Substitutions in a minibinder against a MurR/RpiR family regulator

The target was a MurR/RpiR family transcriptional regulator from Escherichia coli.

Target sequence: MTVKSLIQSNYPTLHQAEKKVADYILSHAHEVVNYSVTELSEKSHASEATIVRTCKKLGYQGYYHLKIALAKEVINPDNSYPDNTDFTDITSLATFLLKKQAEDLIQSTQFFNAEVLESIL

Starting binder sequence: NREEEEEEEEEKKLKKILRFLDKRLKKPKKQLKILDNLAKDDDDGSPSTKKFIKFIAKAIKIIIKIFGKIKERIEERIEERERRRRRRQ

Here is the predicted structure of the unmutated complex.
């Protein structure tokens, strides 16, 4: 489940202050991944307690865990890692990022032989 | 003119690969920054978890450097072919 889909499905149950947090996350995902809870509080005009409550209502343990899930969506909008994606820890995010970069490198090697041969000449 | 056709076809292949590499060299520095910030915010993170994250970040940097070297080599090859054409003209 994406952060966006969790916000959409839980939106009717959110209080107005919690809706402000959810709306800000939806419209500013690329910035929010780098925000502390204090920065998000300032930007969304909601208390830090409201932010934590909102994250918990969405099914996350807290803001940090929402940020991990959001980071995966920002890095991989195509959802090329579909079946084992959940609200995971930082270790799985790091492994995912390395895997994505390695796969791009492997794909580039299909051009390697032509250019390598020409460069020897 | 067979020779000229072969040079043009090879240059087209090199430029196609350069475009592919440019697409793959998207903002990996921003992606690493996201990872670094999350690792710093992990209050419950063990020293071994932080060490693992640093290792992964280093591996990613190596991959980005390899992409950069491949791109540089292809750019040099294209410039070499352009210099040869100018000398023949």
């Amino acid at each position: 489940m994406t952060v966006k889909s969790l916000i959409q499905s839980n939106y009717p149950t959110l209080h107005q202050a919690e809706k402000k947090v959810a709306d800000y996350i939806l419209s500013h995902a690329h910035e929010v991944v780098n925000y502390s809870v204090t920065e998000l509080s300032e930007k969304s005009h909601a208390s830090e307690a409201t932010i934590v409550r909102t994250c918990k209502k969405l099914g996350y343990q807290g803001y940090y865990h929402l940020k991990i899930a959001l980071a995966k969506e920002v890095i991989n909008p195509d959802n090329s890692y579909p079946d084992n994606t959940d609200f995971t820890d930082i270790t799985s995010l790091a492994t995912f990022l390395l895997k994505k970069q390695a796969e791009d490198l492997i794909q580039s090697t299909q051009f390697f032989n032509a250019e390598v041969l020409e460069s020897i000449l | 003119n067979r020779e000229e056709e072969e040079e043009e076809e090879e240059e087209k292949k090199l430029k196609k690969i350069l475009r592919f590499l440019d697409k793959r060299l998207k903002k990996p520095k921003k992606q690493l920054k996201i990872l670094d910030n999350l690792a710093k915010d992990d209050d419950d993170g063990s020293p071994s978890t932080k060490k693992f994250i640093k290792f992964i970040a280093k591996a990613i940097k190596i991959i980005i450097k390899i992409f950069g070297k491949i791109k540089e080599r292809i750019e040099e090859r294209i410039e070499e072919r352009e210099r040869r054409r100018r000398r023949r003209q």

Every structure and binding effect described here was predicted by computation rather than measured.

Step 1. The L14→R, I17→W and R24→Y substitutions were predicted to hurt binding relative to the starting design. On the binder's first helix, W17 reached beyond target F111 to F112, V116 and I120, and R14 also met I120. However, Y24 lost the arginine's salt bridge to target D104 and its hydrogen bond to Q107. Those polar losses may have outweighed the added packing.

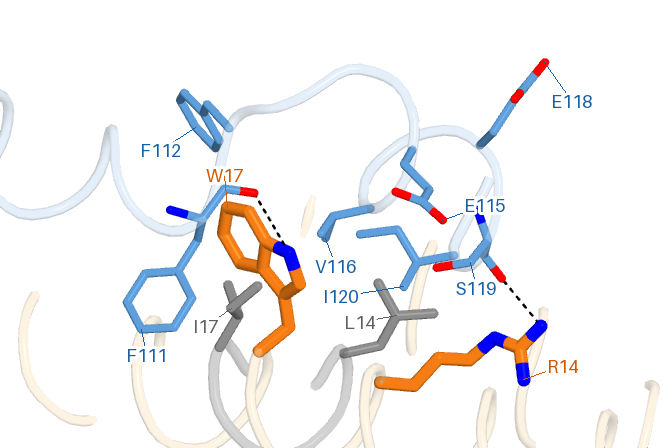
I17→W and L14→R near target F111, F112, V116 and I120, with old side chains gray, new ones orange and target residues blue. Each close-up shows one of several predicted models, with close polar atoms joined by dashes; the text counts only contacts that most of the models share.

Step 2. In the E10→R, L14→Q and L38→R variant, the modelled association with the target was far weaker than in the running best, still the starting design. No reliable bound arrangement emerged. Binder L38 had nestled against target Y64, K67 and I68, whereas the other two positions had contributed little contact, so a charge in that largely nonpolar site was the likeliest cause.

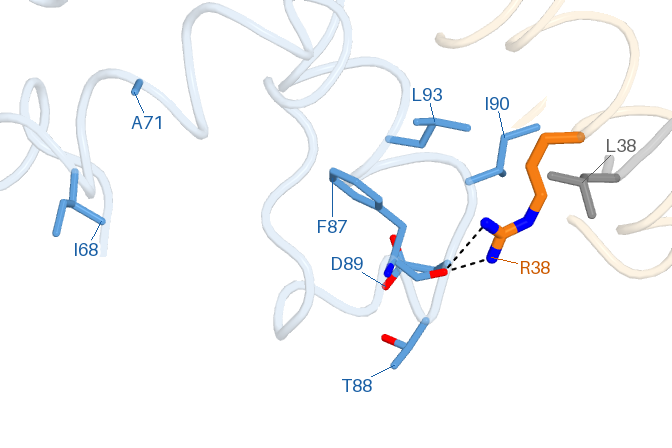
L38→R with target I68, A71, I90 and L93.

Step 3. E10→Q, L21→V and K26→P left the binder about as potent at binding as the running best in the prediction, and were not kept. None of these positions had much contact with the target before or after. Elsewhere, binder K16 gained packing against target F111, while binder R24 lost its hydrogen bond to target Q107.

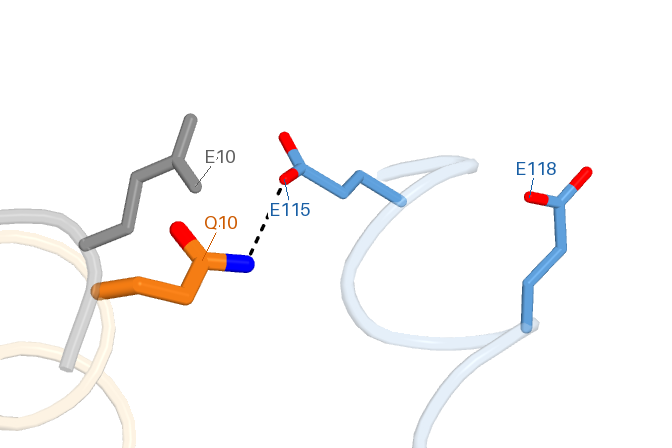
E10→Q beside target E115 and E118.

Step 4. Predicted binding by the R24→K, Q31→E and I53→V variant surpassed that of the running best, and all three were carried forward. E31 retained the glutamine's packing against target I75 and L97 and its hydrogen bond to Q101, while its negative charge added a salt bridge to K100. Binder K24 still paired with target D104, and binder V53 still touched target I90. The new bridge was a plausible contributor, though it was not tested alone.

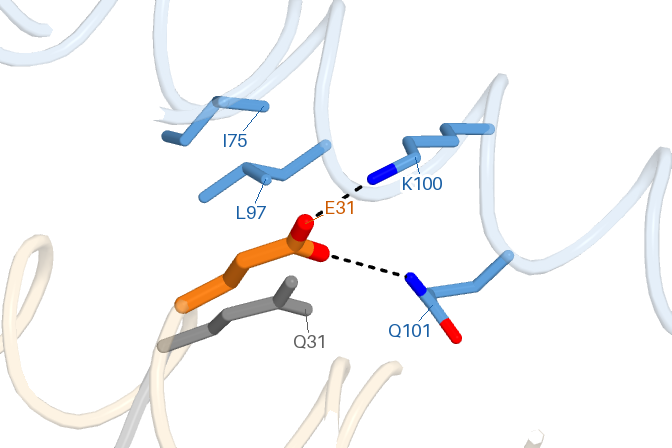
Q31→E among target I75, L97, K100 and Q101.

Step 5. With K33→L, L35→E and R73→H, computed binding went down sharply, and the binder could not be placed with confidence. Binder L35 had rested on target I90, A94 and L97, a hydrophobic patch that would poorly compensate a carboxylate for losing water. Replacing binder R73, which had hydrogen-bonded to the backbone of target I120, may have added to the damage.

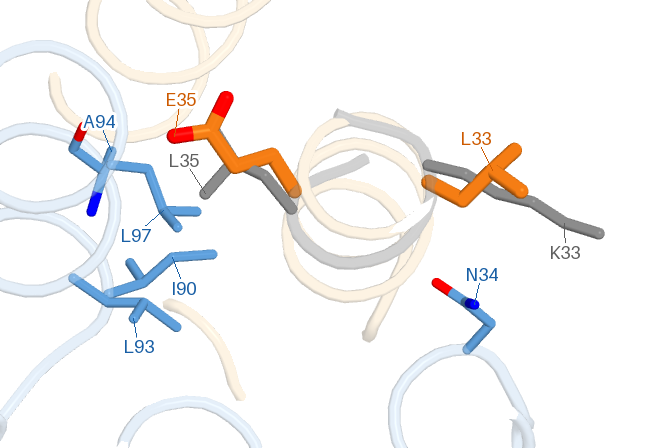
L35→E and K33→L with target N34, I90, A94 and L97.

Step 6. The L38→Y and F52→N changes were predicted to hurt binding greatly. Y38 touched more of the target than leucine had, including I90 and L93, and hydrogen-bonded to the backbone of V33 and K67. Yet binder N52 gave up the phenylalanine's packing against target T91, and binder D41 lost its salt bridge to target K67. Either crowding by tyrosine or the missing ring at position 52 could have been responsible.

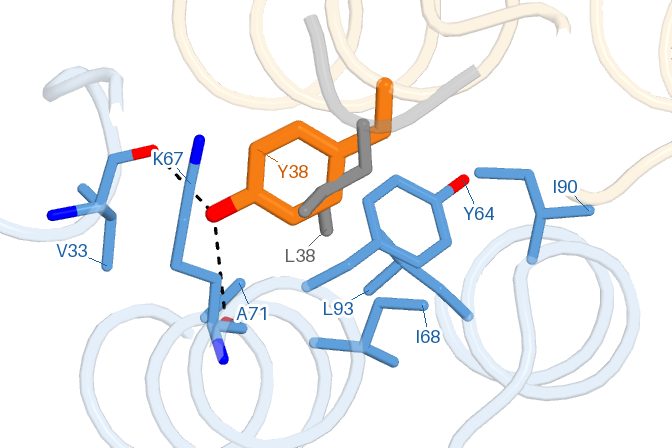
L38→Y among target V33, Y64, K67, I68, I90 and L93.

Step 7. In the F20→W and L21→F variant, the modelled association was stronger than in the running best, and both substitutions were retained. W20 kept contact with target S108 and F111 and extended to Q107. F21 settled against target S108, where leucine had made no lasting contact. The larger aromatic surfaces probably covered this stretch of target helix more fully.

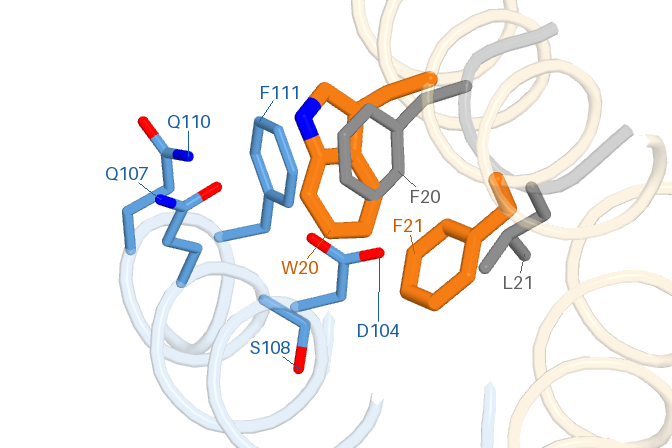
F20→W and L21→F beside target Q107, S108 and F111.

Step 8. I17→A, K27→E and I63→V rendered the binder more potent in predicted binding, and this variant became the running best. E27 formed a salt bridge with target K100, which the like-charged lysine had only grazed, although it also lay near the acidic target D104. A17 still touched target F111, while V63 largely withdrew from target Q101. Charge reversal offered the simplest explanation, but its effect was not separated from those of the smaller side chains.

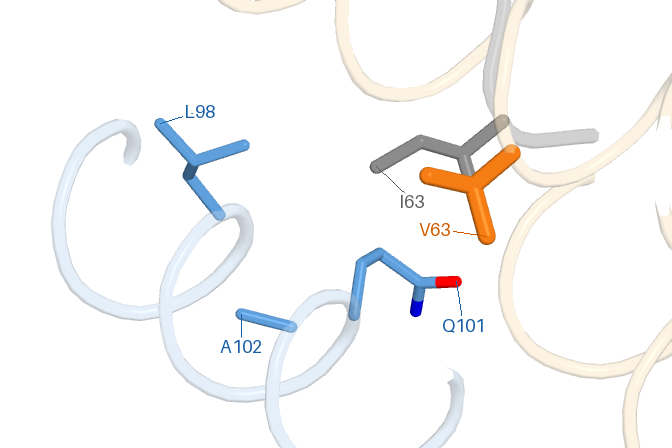
I63→V near target L98, Q101 and A102.

Step 9. Computed binding by the K13→Q, I56→V and I74→M variant resembled that of the running best, which stayed in place. On the binder's second helix, V56 preserved packing against target A94 and L98, suggesting that a slightly shorter hydrophobic group sufficed. Q13 made no persistent contact, and M74 only brushed target V116.

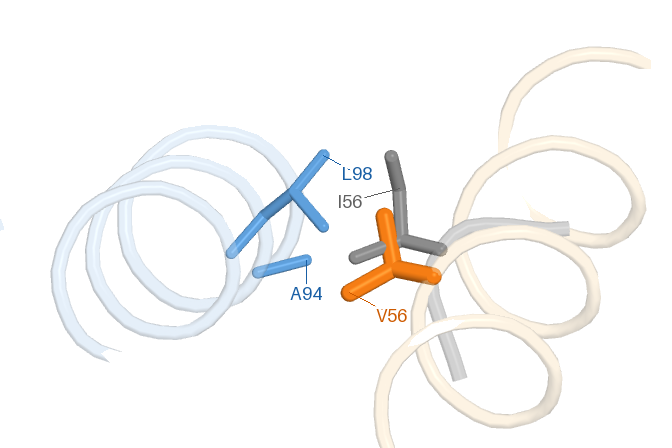
I56→V beside target A94 and L98.

Step 10. With F21→L, E31→N and I70→L, predicted binding stayed roughly level, and the substitutions were set aside. N31 kept its packing against target I75 and L97 but lost the bridge to K100. L21 exchanged target S108 and F111 for F112, and L70 lost target I120. Either the bridge from position 31 was dispensable here, or new contacts compensated, such as a hydrogen bond from binder E10 to target S119.

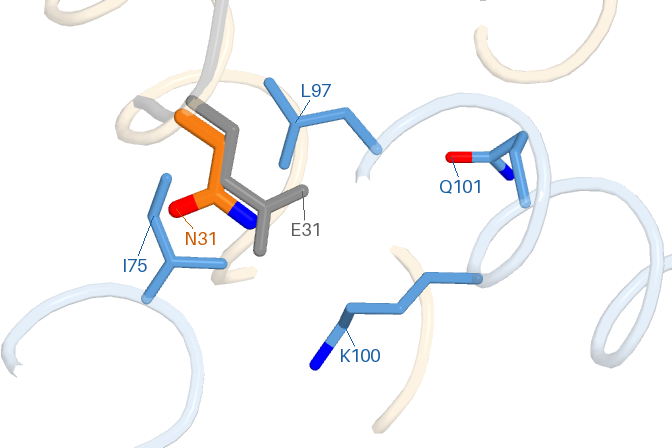
E31→N among target I75, L97, K100 and Q101.

Step 11. The E27→D, L38→A and D41→L changes were computed to hurt binding. The shorter D27 no longer reached target K100, and the uncharged L41 stayed against target Y64 but could not form a salt bridge with K67. A38 only skimmed the site that leucine had occupied. Both charge pairing and packing had diminished, and either could have accounted for the decline.

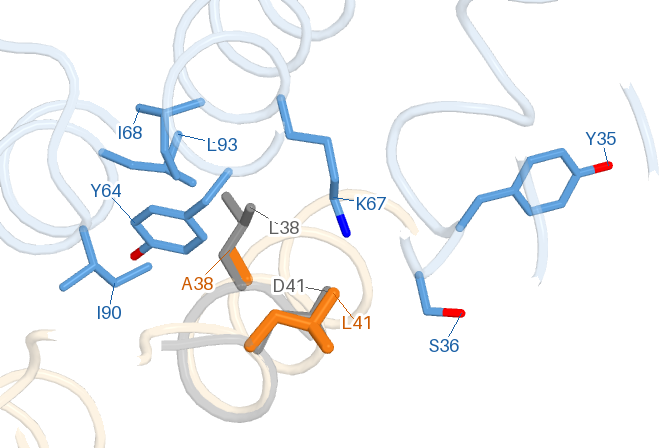
L38→A and D41→L with target Y64, K67, I68 and I90.

Step 12. In the K16→T, L38→A and I60→H variant, the predicted association was far weaker than in the running best. A38 again lost side-chain packing against target Y64 and K67. H60 hydrogen-bonded to target Q101 but surrendered the isoleucine's contacts with L97 and L98, while binder position 16 remained peripheral. Losing hydrophobic packing from both binder helices at once probably explained the size of the fall.

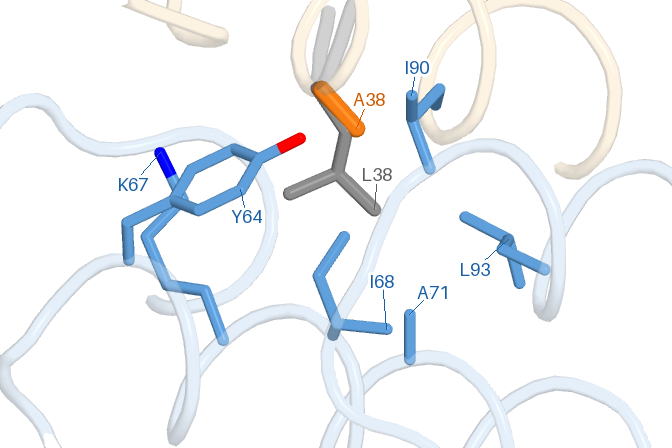
L38→A among target Y64, K67, I68, A71, I90 and L93.

Step 13. A17→V, W20→N and K33→S rendered the binder much less potent in modelled binding. W20 had spread across target D104, Q107, S108 and F111, whereas the small, polar asparagine held only F111. Binder F21 also slipped off target S108 and F111, and the new V17 and S33 made only glancing contacts. Removal of the broad indole ring seemed the main cause.

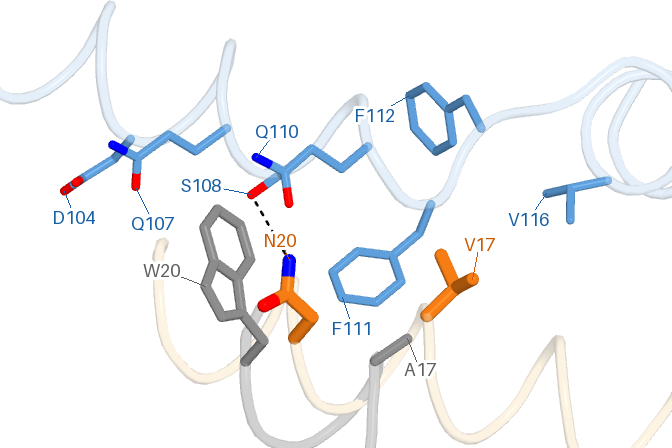
W20→N and A17→V near target D104, Q107, S108, F111 and F112.

Step 14. Predicted binding by the I34→H, K69→E and I70→L variant trailed that of the running best. H34 stayed against target V33 and added a hydrogen bond to target N34, while binder position 69 had no stable contact in either form. L70 lost target I120, but that loss had been tolerated in step 10. The contacts did not clearly explain the result.

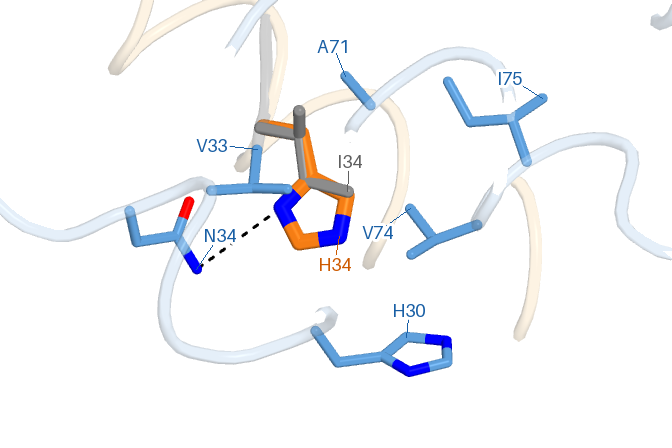
I34→H near target V33, N34 and I75.

Step 15. With A17→I, E31→D and F67→I, computed binding went down. I17 still touched target F111, and D31 preserved both the bridge to target K100 and packing against I75 and L97. The clearest loss was at binder position 67, where phenylalanine had spanned target D104, L105 and S108 but isoleucine reached only L105. The ring's wider coverage may therefore have mattered.

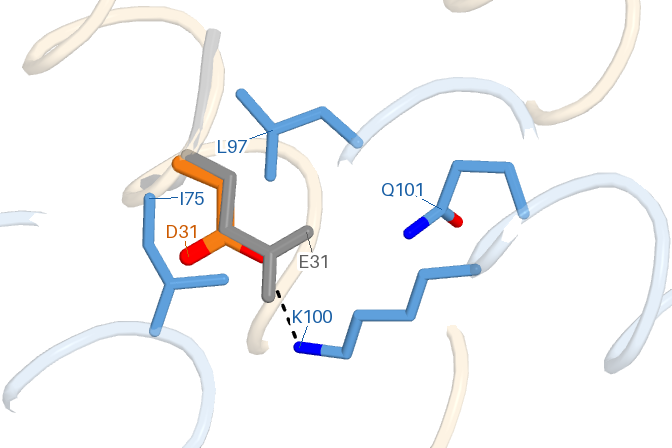
E31→D among target I75, L97, K100 and Q101.

Step 16. The P28→V, D42→N and T49→P changes were predicted to be about neutral for binding, and were not adopted. V28 lay against target Q101 as proline had, and P49 shifted from target T91 to I90. In the binder's loop, N42 preserved contact with target Y64, suggesting that this packing did not need a negative charge.

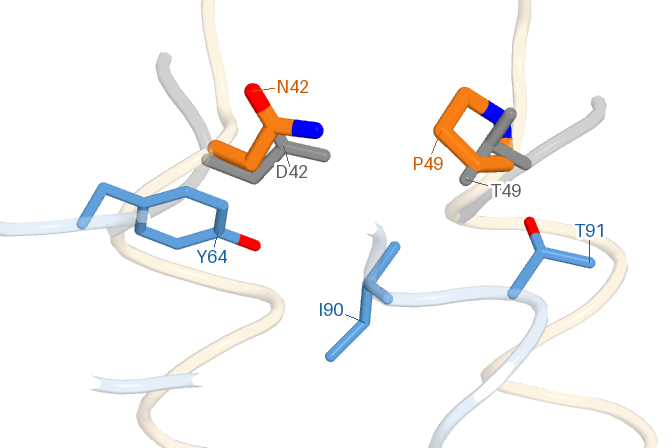
D42→N and T49→P with target Y64, I90 and T91.

Step 17. In the L35→I, A39→V and F67→W variant, the modelled association was weaker than in the running best. I35 kept target L97 but traded I90 and A94 for L93. V39 made firmer contact with target I90, while W67 lost target S108. Since all three positions remained hydrophobic, a poorer match of shape was a reasonable inference.

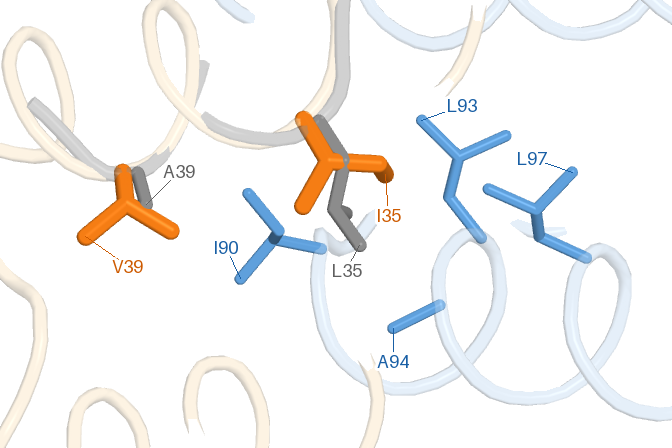
L35→I and A39→V beside target I90, L93, A94 and L97.

Step 18. P28→K, D41→E and A59→V rendered the binder more potent in predicted binding than the running best, and were kept. Where proline had simply touched target Q101, K28 hydrogen-bonded to it and formed a salt bridge with target D104, despite the nearby positive charge of K100. E41 preserved the aspartate's contacts with target Y64 and K67, and V59 scarcely reached target L98. The lysine's polar contacts were the likeliest source of the gain, although no variant isolated them.

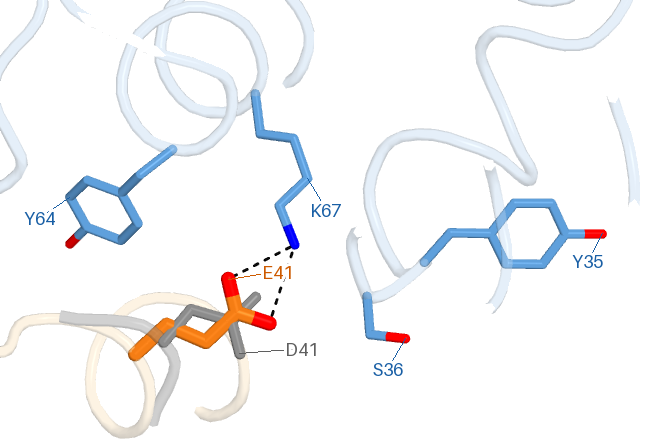
D41→E near target Y35, S36, Y64 and K67.

The best design overall came from step 18 and combined the substitutions of steps 4, 7, 8 and 18. Its predicted binding was far better than that of the starting design, and its interface was modelled with confidence.

Final binder sequence: NREEEEEEEEEKKLKKALRWFDKKLKEKKKELKILDNLAKEDDDGSPSTKKFVKFIAKVIKIVIKIFGKIKERIEERIEERERRRRRRQ

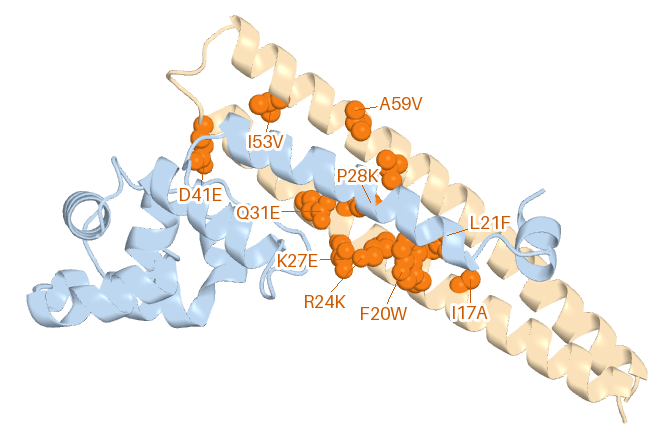
The whole final complex, with the target pale blue, the binder pale orange and side chains that differ from the start as orange spheres.

The predictions favored a binder that laid well-fitted hydrophobic side chains along the target's helices. Binder L35, V53, I56 and I60 together covered target I90, A94, L97 and L98, with binder F52 alongside on target T91, while binder L38 sat against target Y64, K67 and I68. Aromatic residues were preferred farther along, where binder W20, F21 and F67 covered the target surface from D104 to F111. Alanine was enough at binder position 17.

Around this packing, the favored designs carried complementary charges: lysines at binder positions 24 and 28 for target D104, glutamates at 27 and 31 for target K100, and an acidic residue at 41 for target K67. The charge at 31 appeared replaceable. Changes to avoid in the binder, all judged from combined substitutions, included charge at 35 or 38, a smaller or larger residue at 38, polar replacements at 20, 52 or 60, and isoleucine or tryptophan at 67. Additional contacts alone did not ensure better predicted binding, particularly when established packing or salt bridges were lost in exchange.